# Designing a minibinder against a DUF2507 protein

The site on this target, a DUF2507 domain-containing protein from Lacticaseibacillus, poses a problem of mixed chemistry. Nonpolar side chains on its helices lie beside amides and charged groups, so a binder must cover greasy surface while leaving its polar neighbours with partners or access to water. The starting design, a 94-residue minibinder, meets it mainly with its second and third helices. All structures and outcomes here are computed predictions, untested by experiment.

Target sequence: MADAQYTNLINTEESTPYFGQMMLRDVMIPQLLGQNTSGIMYFAGRDLAVKLPVGDERIPELFAALGLGTLQIGKIKTKLRNYTLSGTPVTTRIKNFKDADFQFEAGLLAQLIQQVLGMTTEAASKVDRHAGTVDFIVSIDPSEEQTIISATRRDRG

Starting binder sequence: NKALDELEELRDELKEAYKEFVKLAKEHGIKKRGYRTIKRFFELIFDFIKNLQEKFEKLKDNSEFTKAYEQLLVIIVKILIKMARDLVEDLVNN

Modelled complex:
Amino acid sequence: MADAQYTNLINTEESTPYFGQMMLRDVMIPQLLGQNTSGIMYFAGRDLAVKLPVGDERIPELFAALGLGTLQIGKIKTKLRNYTLSGTPVTTRIKNFKDADFQFEAGLLAQLIQQVLGMTTEAASKVDRHAGTVDFIVSIDPSEEQTIISATRRDRG
Amino acid sequence: NKALDELEELRDELKEAYKEFVKLAKEHGIKKRGYRTIKRFFELIFDFIKNLQEKFEKLKDNSEFTKAYEQLLVIIVKILIKMARDLVEDLVNN
């Protein structure tokens, strides 16, 4: 269940200029975290998912509410899922910062899916500069079979 | 250097949190649910602390600006350790 503090923030009707968002995300954070920025941001995304869990069908809605962009669900397989993130928040960062990455979004996505499936999940991102989008390749490790108690079927909600 | 002492204390705290994580992983079979993912985060935080220690050693300036900068980064390490604990708690409880 989402923390009430975060739920209240999601429901606000306020908006912010992309300039302020980019200054924090693409200028200030890298100045503080240095070479560890990409790795730390991935886990910051995973940590946010712990505080704002949603089911599969609502992940695009959460991305939109957070101002990250429009998330399109692609192929879904047992071991692999594809997602594409687009929109002004994405193109603005790609245009203005050649080193911009999307590790925060990758971590958020990976953890949300891991929480739904109960299987180890990781995500990689690839910026498609031609399309102005970001492709996420989500890897799911189903090698975690239930070896202790097989009578309980895992909820795949 | 006060900030260096604090980083060493935080490194020790992270080491104890990592030991606790390993213990919980064995007790709850966390291997099956992302042990390697969380282990990677602990390794990343250790690496970040190491990078800060090297940077603070090179900062031979005792100015108030340098002290404030160092303290901000110490606080960030504290936040990262809490994030690691939150991820462990989530994995164990869910």

Each step makes substitutions in the reference, the best binder so far, and they carry forward only if the result improves on it.

## 1. Arg33→Tyr

Binder Arg33, in helix 2, rests against target Glu144 and hydrogen-bonds to it through the backbone. With tyrosine here, the design is inferior by the score. Tyr33 only grazes Glu144, and the looser hold on this acidic part of the target probably contributes.

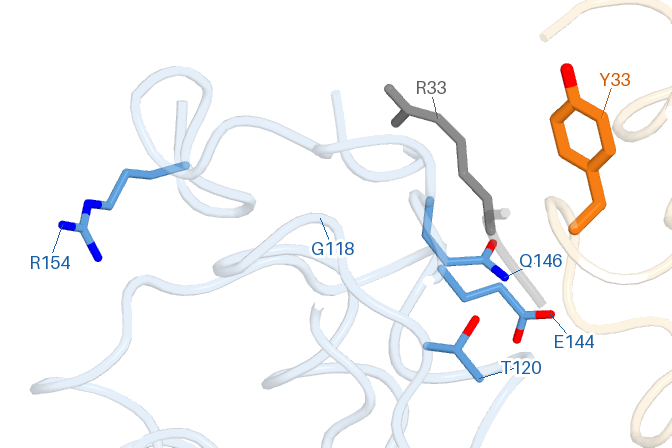
Arg33→Tyr near target Thr120, Glu144 and Gln146, with the old side chain gray, the new one orange and target residues blue. Throughout, dashed lines are the polar contacts of just the one model drawn; some don't hold up in repeat predictions, and the text doesn't count them.

## 2. Phe41→Tyr and Asp47→Asn

On binder helix 2, Phe41 lies against target Phe43, and Asp47 hydrogen-bonds to target Asn36. The pair comes out behind in the prediction. Tyr41 keeps the aromatic contact, but Asn47 scarcely reaches Asn36. Either the lost hydrogen bond or the added hydroxyl could be responsible.

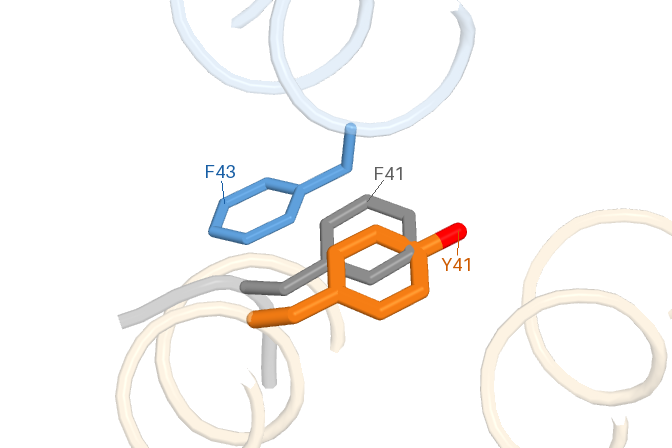
Phe41→Tyr beside target Phe43.

## 3. Thr37→Ile

Binder Thr37, in helix 2, touches target Phe43, Arg46 and Glu122, with a hydrogen bond to the last. Isoleucine is superior by the score and enters the reference. Ile37 contacts Phe43 and Glu122 without that bond, and binder Arg33 gains contact with target Asp141. Extra nonpolar surface beside the phenyl ring appears to be worth more than the hydroxyl.

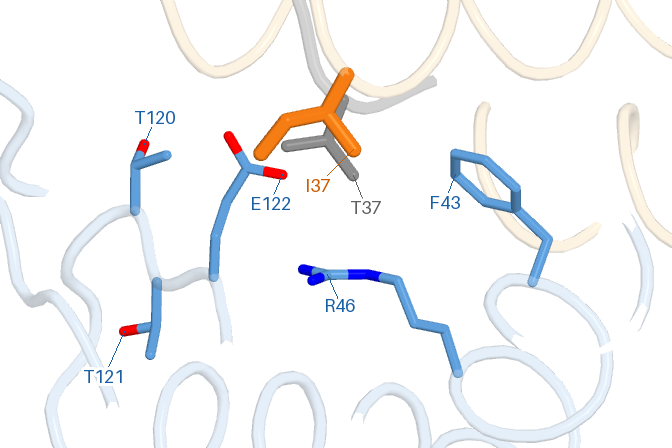
Thr37→Ile among target Phe43, Arg46 and Glu122.

## 4. Phe41→Leu and Phe48→Ile

Two rings on binder helix 2 become aliphatic: Phe41, which meets target Phe43, and Phe48, which covers target Leu33, Asn36 and Ile40. The prediction puts this variant behind. Leu41 still meets Phe43, but Ile48 misses Leu33, and binder Asn51 loses its hydrogen bond to Asn36. Shorter reach at position 48 is a plausible cause, though neither substitution is tested alone.

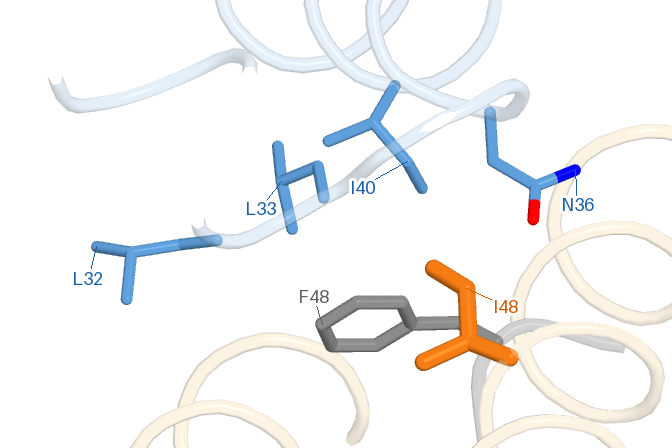
Phe48→Ile with target Leu32, Leu33, Asn36 and Ile40.

## 5. Arg33→Phe

Binder Arg33 now forms a salt bridge with target Asp141, alongside its contacts with target Glu144. By the score, phenylalanine is inferior. The ring touches target Thr120, Asp141 and Glu144 and the backbone hydrogen bond survives, but the salt bridge goes, and binder Arg40 leaves target Phe43. In this setting, the new packing seems not to repay those losses.

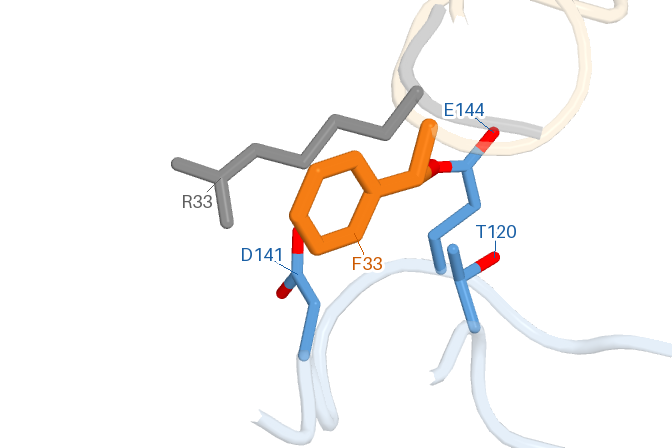
Arg33→Phe beside target Thr120, Asp141 and Glu144.

## 6. Leu73→Val and Leu87→Tyr

In binder helix 3, Leu73 contacts target Leu32, and Leu87 contacts target Arg46. The result is about level with the reference, so neither substitution is kept. Val73 still reaches Leu32, while Tyr87 merely brushes target Phe43, Arg46 and Asp47. Both positions seem to allow some variation.

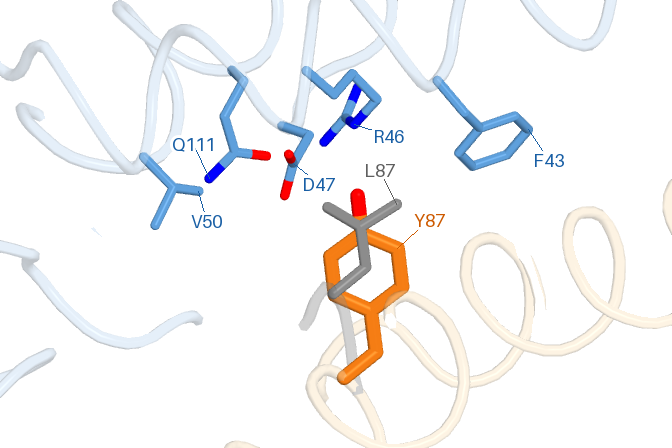
Leu87→Tyr near target Phe43, Arg46 and Asp47.

## 7. Phe48→Ile and Asp90→Glu

Binder Phe48 spans target Leu33, Asn36 and Ile40, while Asp90, in helix 3, touches target Val50 and hydrogen-bonds to target Gln111. This design comes out far behind in the prediction. Ile48 again misses Leu33, and binder Asp47 and Asn51 both lose their bonds to Asn36. Glu90 touches target Val50 and Gln115 but gives up the Gln111 bond. The ring may help hold its polar neighbours in place, although Glu90 could share the blame.

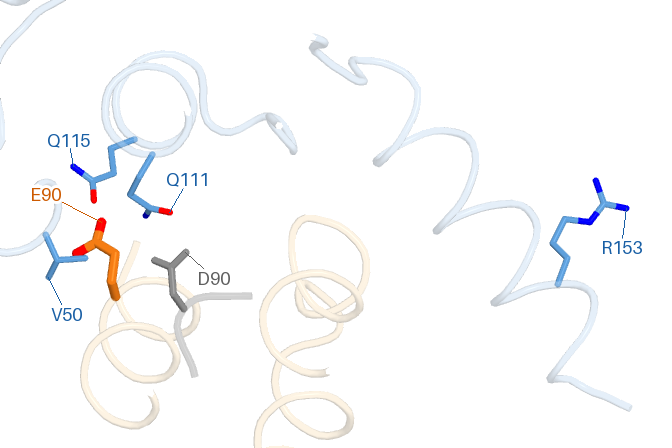
Asp90→Glu with target Val50, Gln111 and Gln115.

## 8. Phe48→Gly and Asp86→Lys

Binder Phe48 sits on the patch around target Leu33 and Ile40, and Asp86, in helix 3, lies near the like charge of target Asp47. The variant is far inferior by the score. Its placement on the target is too uncertain for contacts to be read. Glycine removes the side chain and tends to weaken helices, which makes it the likelier culprit, but the two effects are not separated.

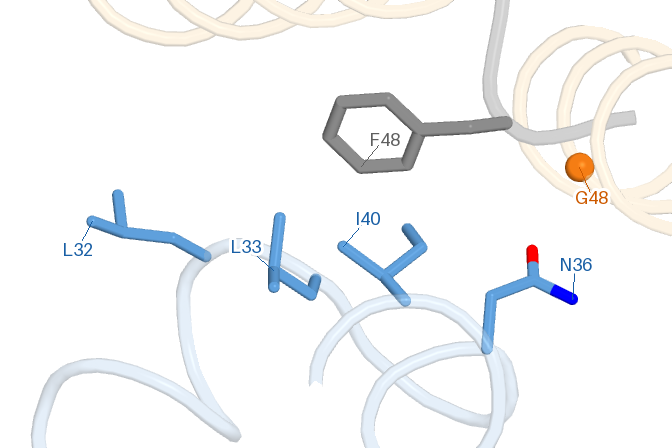
Phe48→Gly with target Leu32, Leu33, Asn36 and Ile40.

## 9. Asn93→Asp

Binder Asn93, at the end of helix 3, has only a glancing contact with target Arg156. The prediction is essentially unchanged, and the reference stands. Asp93 makes a similarly faint contact with target Ser150, suggesting a peripheral position.

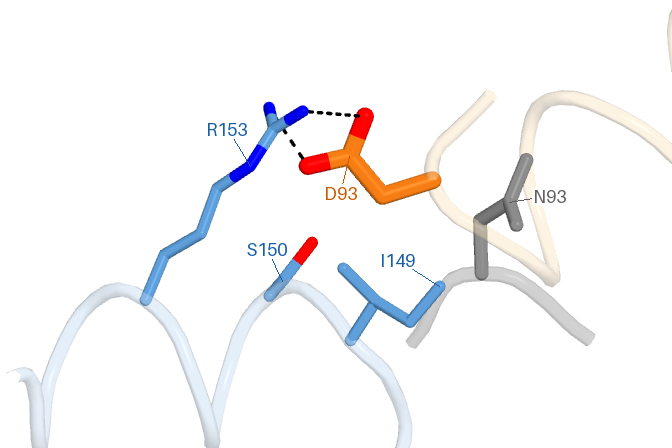
Asn93→Asp near target Ile149, Ser150 and Arg153.

## 10. Lys32→Asp

At the start of helix 2, binder Lys32 makes a backbone hydrogen bond to target Glu144. Reversing its charge gives a near tie, and lysine stays. Asp32 has no lasting target contact, while binder Arg33 picks up target Thr120. The lost bond may be minor, or offset by that gain.

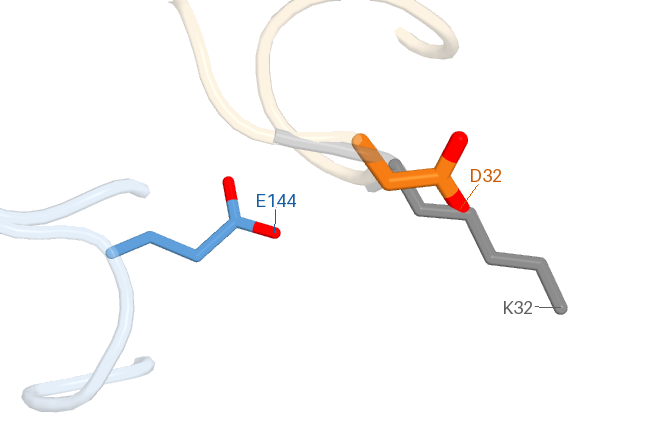
Lys32→Asp near target Glu144.

## 11. Lys31→Arg, Asn51→Glu, Asp86→Asn and Asn94→Arg

In the binder's loops, Lys31 touches target Glu144 and Asn94 has a backbone hydrogen bond to target Thr147. On its helices, Asn51 bonds to target Asn36 and Asp86 faces target Asp47. Together the substitutions score about even with the reference, and none is retained.

The binder shifts, with Arg31 and Arg94 bonding to the backbones of target Ser143 and Gln114, respectively, and Glu51 to target Gln35 and Asn36. Asn86 removes the like-charge pairing. Binder Lys32 and Asp47 lose hydrogen bonds, however, so gains and losses may cancel.

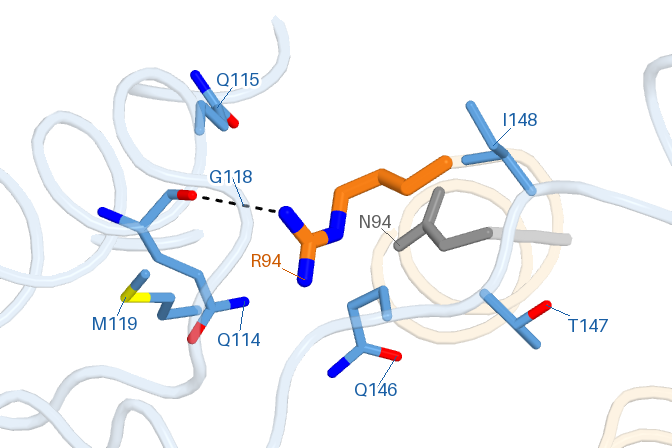
Asn94→Arg among target Gln114, Gln115 and Thr147.

## 12. Arg40→Gln, Asp47→Arg, Lys55→Met and Leu87→Phe

Binder Arg40 lies on target Phe43 and forms a salt bridge with target Glu122. Further along helix 2, Asp47 bonds to target Asn36 and Lys55 skims target Gln31, while Leu87 on helix 3 meets target Arg46. The combination falls far behind in the prediction.

Gln40 and Arg47 hardly reach the old partners, and Met55 has none. Phe87 contacts target Phe43, Arg46 and Asp47, but binder Asn51 and Asp90 lose their hydrogen bonds. The broad loss of polar pairing probably outweighs the added packing.

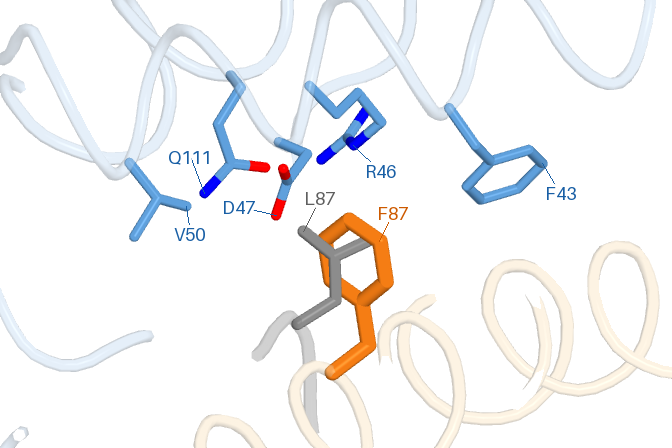
Leu87→Phe beside target Phe43, Arg46 and Asp47.

## 13. Leu44→Glu and Asp86→Arg

Binder Leu44, in helix 2, rests on target Gly39 and Phe43, and binder Asp86 still faces the negative charge of target Asp47. This pair comes out ahead in the prediction, and both substitutions carry forward.

Glu44 hydrogen-bonds to target Asn36 and stays against Gly39. Arg86 forms a salt bridge with target Asp47 and lies along target Val50 and Lys51, despite the lysine's positive charge. Turning repulsion into attraction is a likely benefit, though the new hydrogen bond may also count.

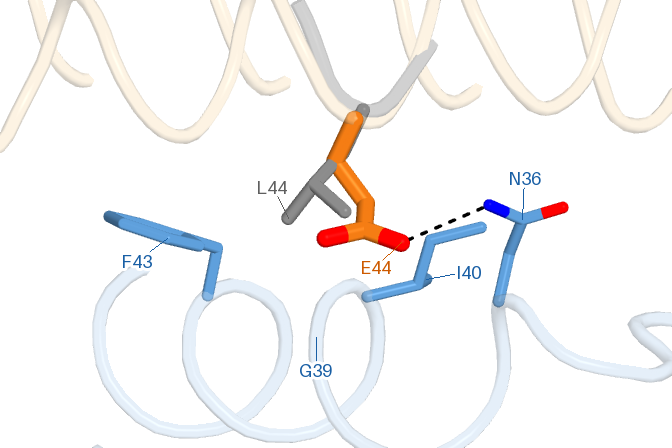
Leu44→Glu with target Asn36, Gly39, Ile40 and Phe43.

## 14. Arg33→Lys, Phe48→Met, Lys55→Asp and Leu87→Ile

In this reference, binder Arg33 makes salt bridges with target Glu122 and Asp141 and a hydrogen bond to target Ser139. Binder Phe48 covers target Leu33, Asn36 and Ile40, Lys55 grazes target Gln31, and Leu87 touches target Phe43 and Arg46. By the score, the new design is inferior by a wide margin.

Lys33 keeps the Asp141 bridge but loses Glu122 and Ser139, Met48 misses Ile40, and neither Asp55 nor Ile87 holds a stable contact. Even conservative replacements seem costly when they thin several parts of the interface at once.

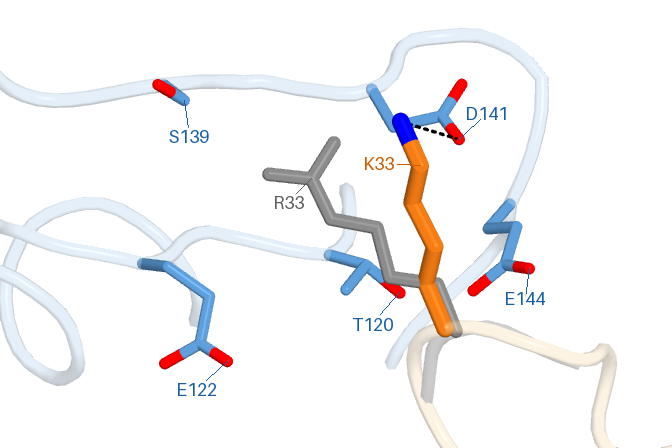
Arg33→Lys among target Glu122, Ser139, Asp141 and Glu144.

## 15. Ile37→Thr and Arg86→Asp

Binder Ile37 contacts target Phe43 and Glu122, and Arg86 pairs with target Asp47. Restoring both starting residues leaves the design behind in the prediction. Thr37 regains its hydrogen bond to Glu122, but Asp86 again confronts a like charge, and binder Arg33 loses target Asp141. This is consistent with steps 3 and 13, without showing what each reversal costs.

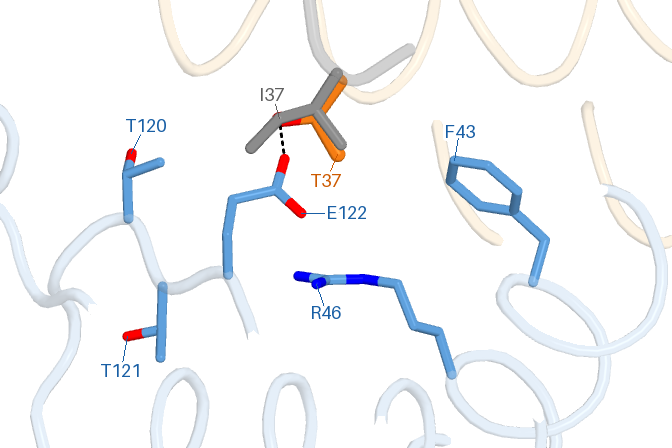
Ile37→Thr beside target Phe43, Arg46 and Glu122.

## 16. Asp90→Phe

Binder Asp90 sits against target Val50 and hydrogen-bonds to target Gln111. Phenylalanine makes no clear difference to the score and is not adopted. Its ring contacts target Val50 and Gln115, so added packing may compensate for the missing bond.

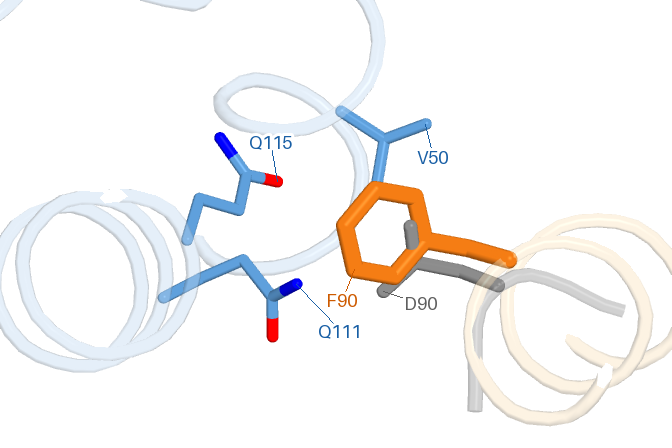
Asp90→Phe with target Val50, Gln111 and Gln115.

## 17. Arg33→Phe, Leu73→Gln, Ile79→Ser and Asp90→Asn

Binder Arg33 engages target Thr120, Glu122, Ser139, Asp141 and Glu144. In helix 3, Leu73 touches target Leu32, Ile79 has no persistent target partner, and Asp90 meets target Val50 and Gln111. The variant is superior by the score and becomes the reference.

The binder settles into a shifted position, where Phe33 lies across target Thr120, Thr121, Glu122, Asp141, Pro142 and Glu145, with a backbone hydrogen bond to Glu145. Binder Lys31 takes over the salt bridge to Asp141. Gln73 bonds to the backbone of target Leu32, Asn90 preserves the aspartate's contacts, and Ser79 remains unengaged. The shift and the replacement bridge may explain why Phe33 is accommodated here, unlike in step 5, but no single substitution can be credited.

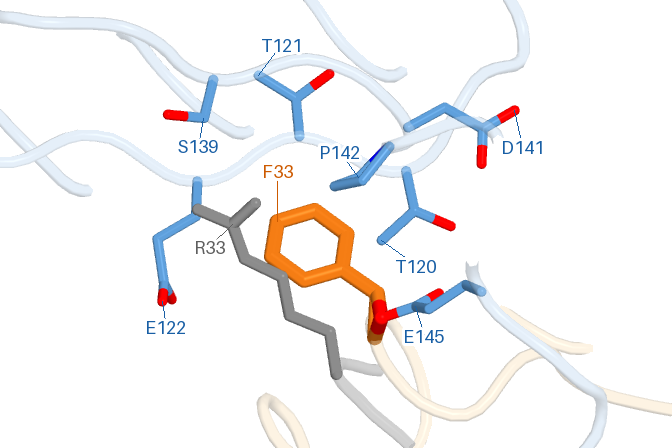
Arg33→Phe among target Thr120, Thr121, Glu122, Asp141, Pro142 and Glu145.

## The resulting design

The best design is that of step 17, which comes out far ahead of the start in the prediction and has a confidently modelled interface. It carries Arg33→Phe, Thr37→Ile, Leu44→Glu, Leu73→Gln, Ile79→Ser, Asp86→Arg and Asp90→Asn.

Final binder sequence: NKALDELEELRDELKEAYKEFVKLAKEHGIKKFGYRIIKRFFEEIFDFIKNLQEKFEKLKDNSEFTKAYEQLQVIIVKSLIKMARRLVENLVNN

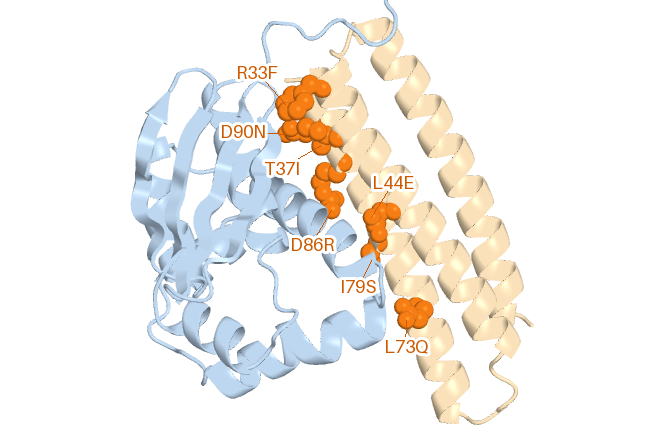
The whole final complex, with the target pale blue, the binder pale orange and side chains that differ from the start as orange spheres.

## What this target wants from a binder

The predictions favor a nonpolar centre, with binder Ile37 and Phe41 against target Phe43, and binder Phe48 over target Leu33 and Ile40. Binder Leu72, Ile76 and Leu80 extend this cover across target Leu32 and Ile40. Of the retained substitutions, only Thr37→Ile shows a benefit on its own.

Around that centre, they favor matched polar groups: binder Arg40 opposite target Glu122, Arg86 opposite target Asp47, and hydrogen-bonding side chains at binder positions 44, 47 and 51 around target Asn36. Target Asp141 appears to suit a positive partner, either binder Arg33 or, when Phe33 lies in the shifted arrangement, Lys31. Binder positions 32, 90 and 93 each tolerate a lone substitution.

The predictions argue against replacing binder Phe48, since every variant lacking it falls behind, although always with other substitutions present. They also disfavor an aromatic residue at position 33 as a lone change, and suggest avoiding an acid at position 86 or the removal of several polar partnerships without replacements.